# Reshaping a minibinder along a strand and helix of an SRPBCC protein

The surface covered by this binder had two parts: an exposed β-strand near the target's N-terminus and the long helix beside it. The target was an SRPBCC family protein from an unclassified Sagittula, possibly a single domain of it, and the binder was a 68-residue miniprotein.

Target sequence: MTLTIRKSVMLSASKDTVWDHLTRAELLGKWFNPARADLSEGQPYELYNAANDNTLCWGTVEKLSPKDHMRWSFTVSPLNGTMTTVTWDLETVPGGTQLSLVHSGLPEGAEDFAVVLGFDKGWHEFMGRLHEIDKMGLPTPCHELT

Starting binder: QRRNGRVSMRFYRDDRGYYSLVVEYFARDTIVFKSRLEIDPETLAKLTPEQRRALFRLYPEYYRERLQ

All structures and outcomes here were computed predictions, with no experimental check.

In the starting model, the binder's third strand paired with the backbone of target T4, R6, S8 and M10. Its second helix lay against the target helix, from F113 to H131. A script chose the binder substitutions, and each trial was built on and compared with the best design so far, called the template.

## Trial 1: F33S

Binder F33, on the third strand, rested against target K7, S8, V9 and H124, spanning the strand and the helix. With serine there, the design scored below the template. The model could not place the binder reliably, perhaps because so short a side chain left this junction unfilled.

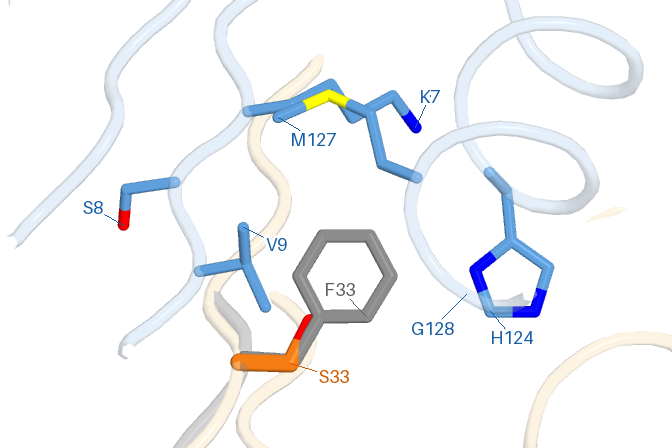
F33S near target K7, S8, V9 and H124, with the old side chain in gray, the new one in orange and target residues in blue. Dashes in these pictures mark polar contacts in a single prediction; the text goes by what most predictions agree on, which may be fewer bonds.

## Trial 2: V32P/L67H

Binder V32 paired backbone to backbone with target M10, while L67, at the end of the second helix, leaned on target H131. The pair scored far below the template, and the binding mode became uncertain. Proline lacks a backbone NH and fits poorly in strands, making it a plausible cause, though L67H may have contributed.

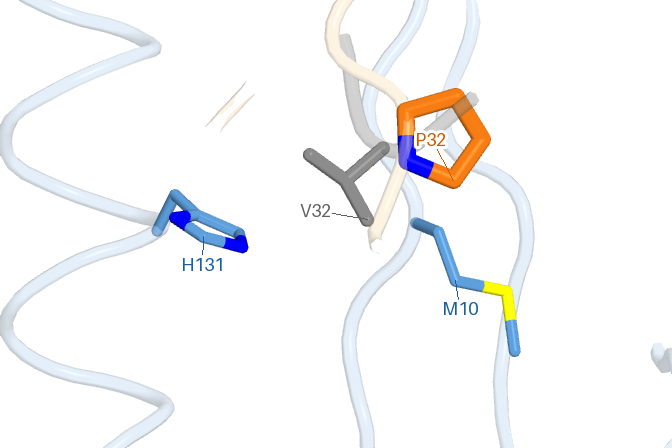
V32P with target M10 and H131.

## Trial 3: L55G/Y62F

On the binder's second helix, L55 grazed target L117, and Y62 lay against target H124 and E125. This design scored below the template.

F62 kept the same neighbors. Binder L47 gained contact with target A110, but binder L37 and Q51 lost their packing on target I5 and F113. Glycine may have loosened the helix, although the missing hydroxyl could also have mattered.

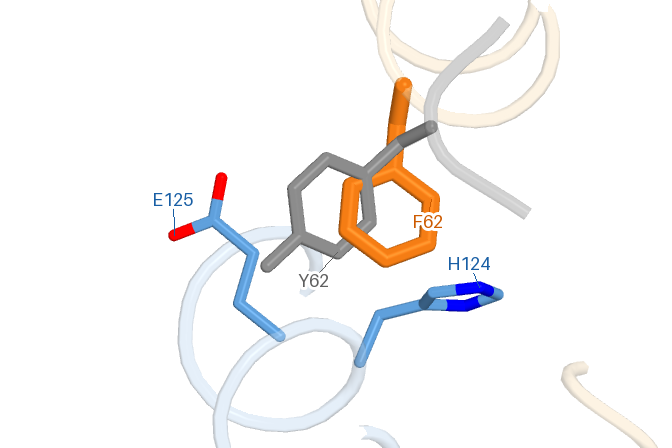
Y62F beside target H124 and E125.

## Trial 4: I39L/R66L

Binder I39 closed the third strand against target L3, and R66 brushed E125, G128 and E132 on the target helix. Introducing both leucines gave a score below the template's.

L39 still met target L3, while L66 made no lasting contact. Binder L55 settled onto target L117, and binder F33 lost its packing on target K7. These small shifts did not clearly explain the decline.

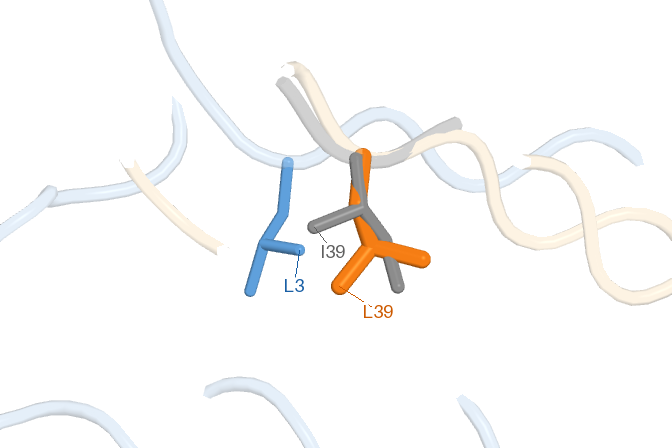
I39L next to target L3.

## Trial 5: L37S/Y63N

Binder L37 sat against target I5. Y63, on the second helix, hydrogen-bonded to target K7 and touched H124. The variant scored far below the template, with no dependable bound arrangement. Shrinking two bulky side chains to small polar ones probably removed support between the binder's strand and helix, but their effects could not be separated.

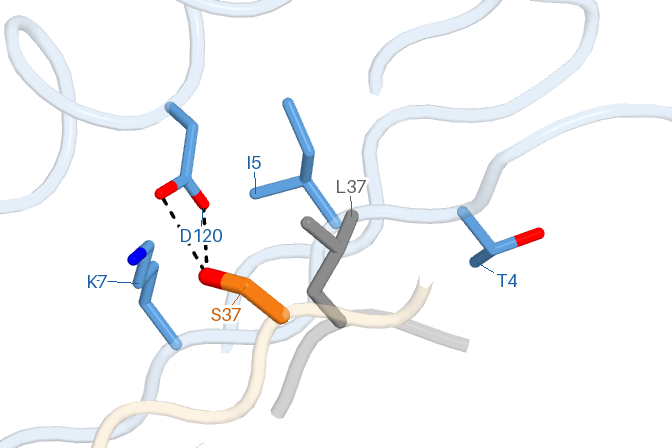
L37S among target T4, I5, K7 and D120.

## Trial 6: E42W/Y59Q

Binder E42, in the first helix, had no regular partner on the target, whereas Y59 both packed against and hydrogen-bonded to target D120. The result scored about level with the template, which was retained.

W42 reached target M1, and Q59 lost touch with the target. Either the gain offset the loss, or neither contact mattered much.

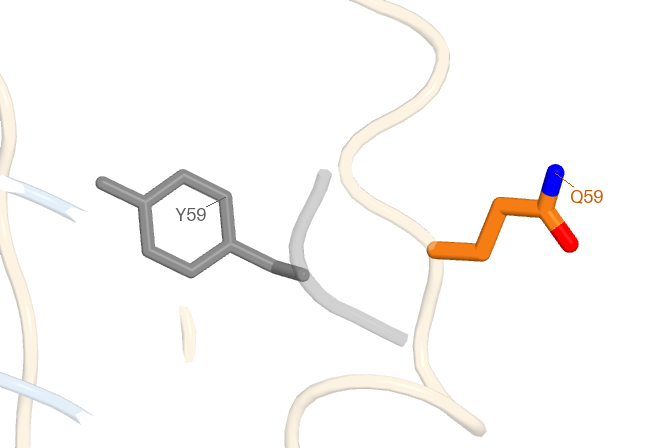
Y59Q with the old binder laid onto the new pose and no target residue close enough to draw.

## Trial 7: Q51I

Near the start of the binder's second helix, Q51 lay against the ring of target F113. Isoleucine alone sent the score far below the template's, and no convincing complex emerged. A hydrophobic residue might seem a natural partner for phenylalanine, but this site may need glutamine's flexible reach or polar tip, neither of which β-branched isoleucine offers.

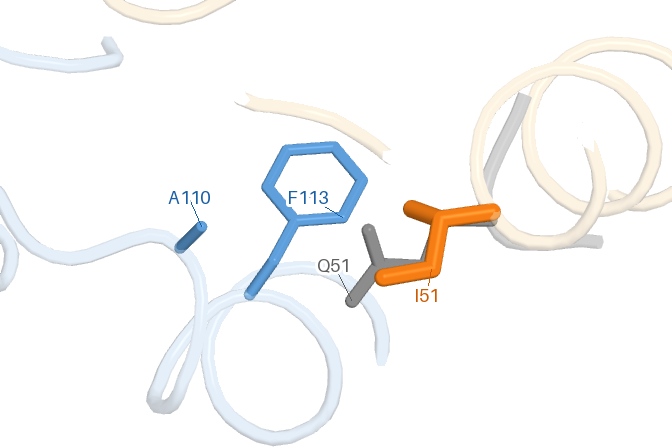
Q51I near target A110 and F113.

## Trial 8: V32A/S35Y/E42Q

Binder V32 paired with the backbone of target M10, S35 nestled against target K7 and hydrogen-bonded to it, and E42 had no stable target contact. Together, the substitutions scored far below the template and left the binder's position unresolved. Tyrosine may have been too large for the space serine occupied, though this trial did not isolate it.

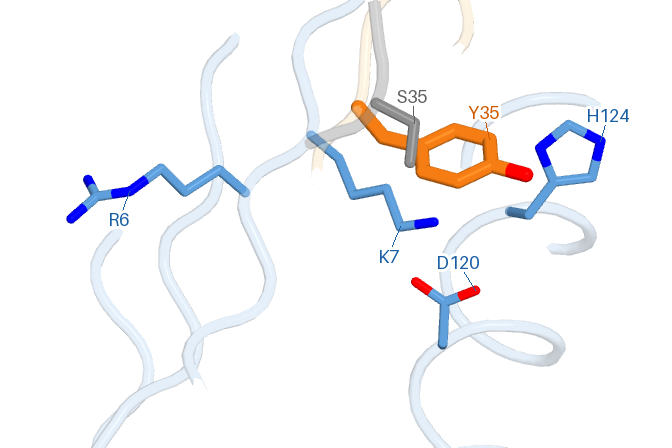
S35Y among target R6, K7, D120 and H124.

## Trial 9: R66K

Binder R66 only skimmed target E125, G128 and E132. Lysine scored much the same, and the template stayed in place.

K66 formed no persistent contact, while binder Y59 picked up packing on target H124. The position appeared peripheral enough for either positive side chain to serve.

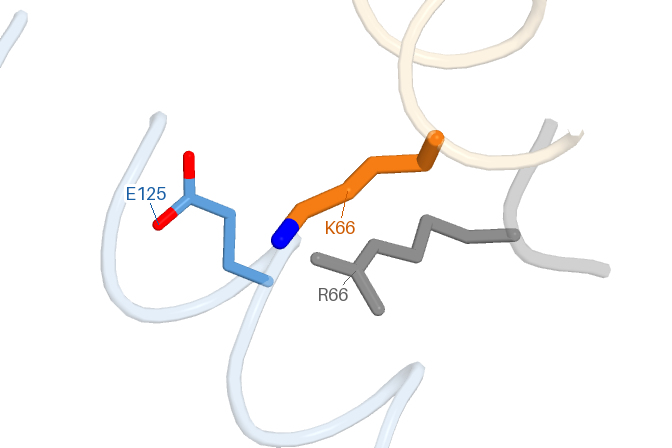
R66K near target E125, with the old binder laid onto the new pose.

## Trial 10: R36Q/I39F/D40N

Binder R36 met target R6 through both backbone and side chain, and I39 touched target L3. In the following loop, D40 rested on target M1, close to the like charge of target E108. The score was essentially unchanged, so the template was kept.

Q36 preserved the contacts with target R6, and F39 stayed on L3. N40 only grazed target E108, and binder E38 lost its packing on target R6. The strand pairing survived, which may explain the tolerance.

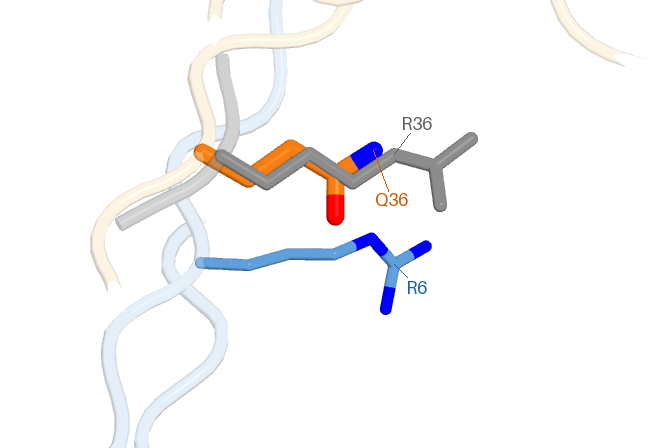
R36Q alongside target R6.

## Trial 11: F33Q

This trial returned to binder F33, which lay against target K7, S8, V9 and H124. The glutamine variant scored above the template and replaced it.

Q33 packed on target H124 and hydrogen-bonded to both its side chain and its backbone. Binder S35 also gained a hydrogen bond to that histidine. Glutamine apparently combined the reach that serine lacked with polar groups that phenylalanine could not supply.

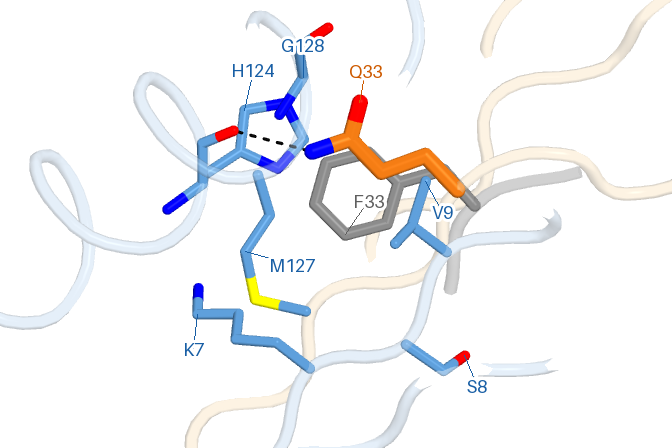
F33Q with target K7, S8, V9, H124, M127 and G128.

## Trial 12: R36M/T43A/Y59F

In the new template, binder R36 paired with and packed on target R6, T43 touched target M1 and L3, and Y59 hydrogen-bonded to target D120. The variant scored on a par with the template and was not carried forward.

M36 maintained the contacts with target R6, A43 came only lightly against target T2 and E108, and F59 lost its hold. Possible compensation came from binder Y25 hydrogen-bonding to target H124, K46 forming a salt bridge with target E108, and Q51 touching target A110.

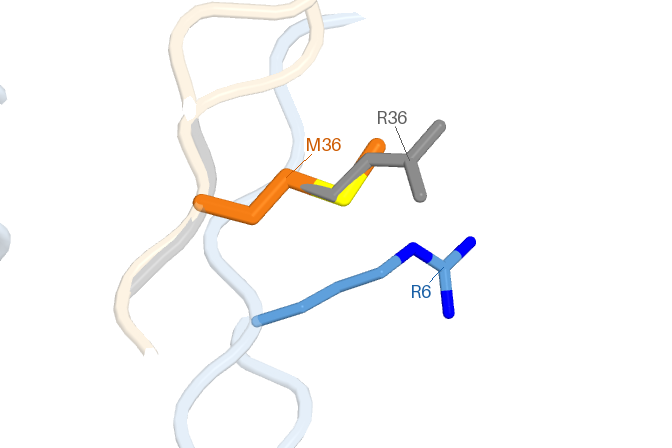
R36M alongside target R6.

## Trial 13: I39N/L58Y

Binder I39 covered target L3, while L58, in the second helix, fitted against target L117 and D120. This combination scored far below the template, and the model found no trustworthy placement. Asparagine may have been too polar for a leucine neighbor, tyrosine may have crowded the helices, or both.

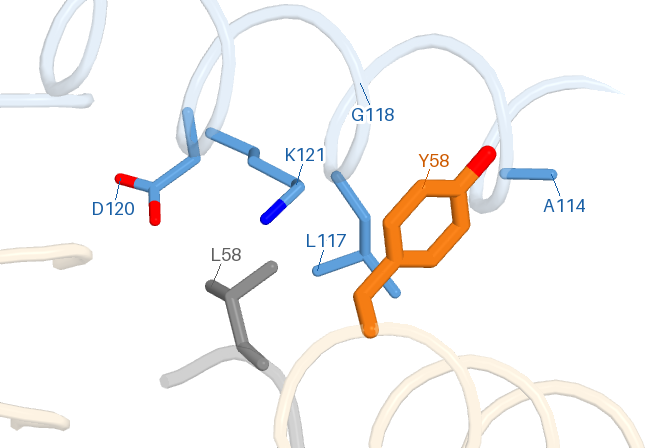
L58Y near target L117, D120 and K121.

## Trial 14: A27E/D40S/T43V

Binder A27, on the second strand, made no consistent target contact. D40 touched target M1 and T2 and hydrogen-bonded to the T2 backbone, and T43 rested on target M1 and L3. Scoring above the template, this design took its place.

E27 hydrogen-bonded to target H131 and formed a salt bridge with K135, despite the nearby negative charge of E132. S40 kept the backbone pairing with target T2, and V43 packed on target T2 and E108. The new polar contacts and the removal of an acid near target E108 were both plausible contributors.

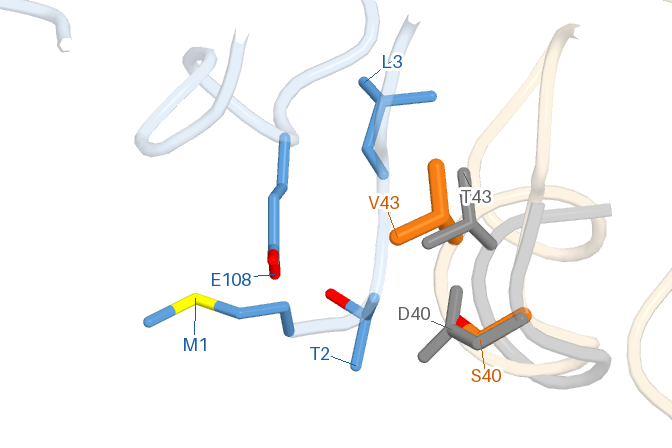
T43V and D40S with target M1, T2, L3 and E108.

## Trial 15: T30R/L44Y

Neither binder T30, on the third strand, nor L44, in the first helix, regularly touched the target. The double substitution scored above the template and was adopted.

Neither new side chain made a steady contact. Elsewhere, binder R3 gained packing and a salt bridge with target E132, and the backbone of binder L58 hydrogen-bonded to target K121. The benefit may have been indirect, through a change in how the binder sat.

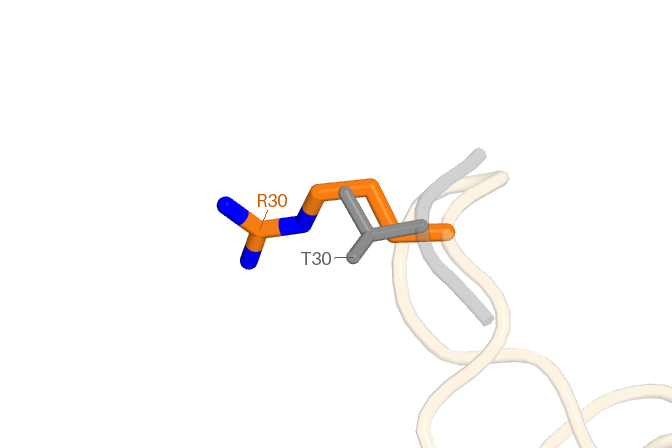
T30R, with no target residue close enough to draw.

## Trial 16: V32A/Y63A

Binder V32 paired with target M10 and now also touched H131, while Y63 no longer had a stable target partner. With both alanines, the design scored above the template and succeeded it.

A32 retained the backbone pairing, and A63 stayed clear of the target. Binder Y25 gained packing and a hydrogen bond with target H124, and binder Y59 packed on target D120, while the previous trial's new contacts disappeared. Trimming bulk may have let the binder reseat. The result also suggested that V32A alone had not caused the drop in trial 8, although the template had since changed.

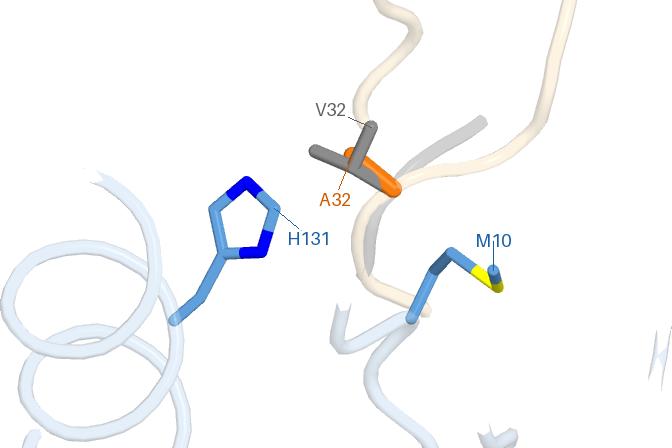
V32A with target M10 and H131.

## Trial 17: I39V/S40D/L47K

Binder I39 rested on target L3, S40 paired with and touched target T2, and L47, in the loop between the helices, leaned on target F113. The score fell far below that of the template.

All three positions kept those contacts, and K47 added a hydrogen bond to the backbone of target E108. However, binder Y59 shifted its packing from target D120 to H124, E61 lost a salt bridge to target K121, and Y62 lost a hydrogen bond to the target D120 backbone. Binder R16 also approached the like-charged target R6. A charge beside target F113 may have disturbed the second helix, but no substitution was tested alone.

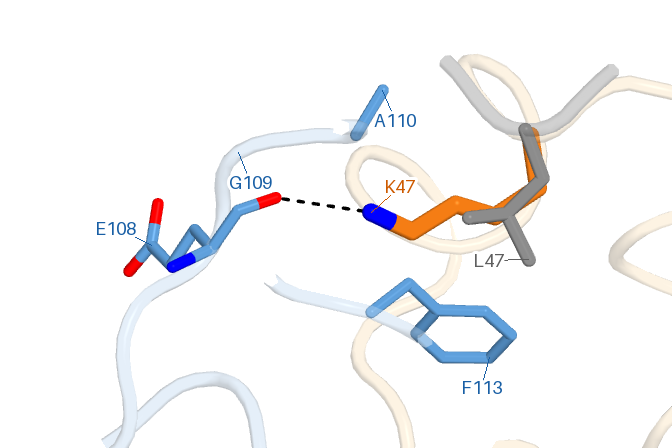
L47K near target E108, A110 and F113.

## The final design

The best design came from trial 16 and carried A27E/T30R/V32A/F33Q/D40S/T43V/L44Y/Y63A. It scored far above the starting binder, with a confidently predicted interface.

Final binder: QRRNGRVSMRFYRDDRGYYSLVVEYFERDRIAQKSRLEISPEVYAKLTPEQRRALFRLYPEYARERLQ

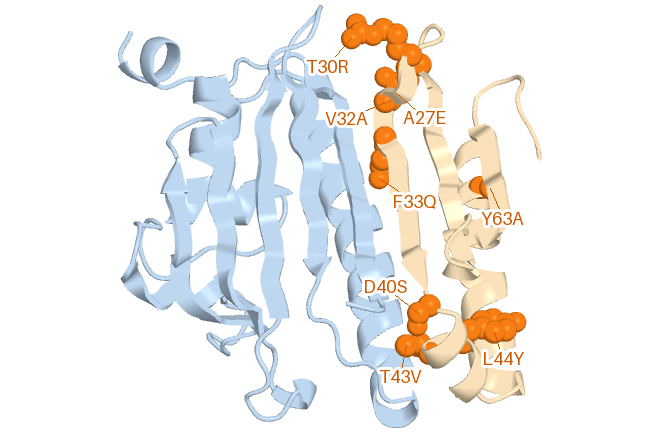
The whole final complex, with the target in pale blue, the binder in pale orange and side chains that differ from the start as orange spheres.

## What this target wants

The predictions favored continuous strand pairing, with binder positions 32, 34, 36, 38 and 40 running along target M10, S8, R6, T4 and T2. Side chains had some freedom here: alanine served at 32, and arginine, glutamine or methionine at 36. Binder E38 added a salt bridge to target R6.

Around target H124, the models favored hydrogen-bonding side chains of suitable length: glutamine at 33, the clearest single improvement, supported by serine at 35 and tyrosine at 25. Farther along the target helix, binder E27 engaged H131 and K135, while binder Y59, E61 and Y62 supplied polar partners for target D120 and K121, though Y59 appeared replaceable.

Nonpolar packing completed the predicted interface, with binder I39 and V43 on target L3, L47 and L55 on target F113, and L58 on target L117. Beside F113, binder position 51 favored glutamine over isoleucine.

The predictions argued most directly against serine at binder position 33 and isoleucine at 51. With less certainty, since these came in combinations, they also discouraged proline in the paired strand, bulk at 35 or 58, small polar residues at 37 or 39, lysine at 47 and glycine in the second helix.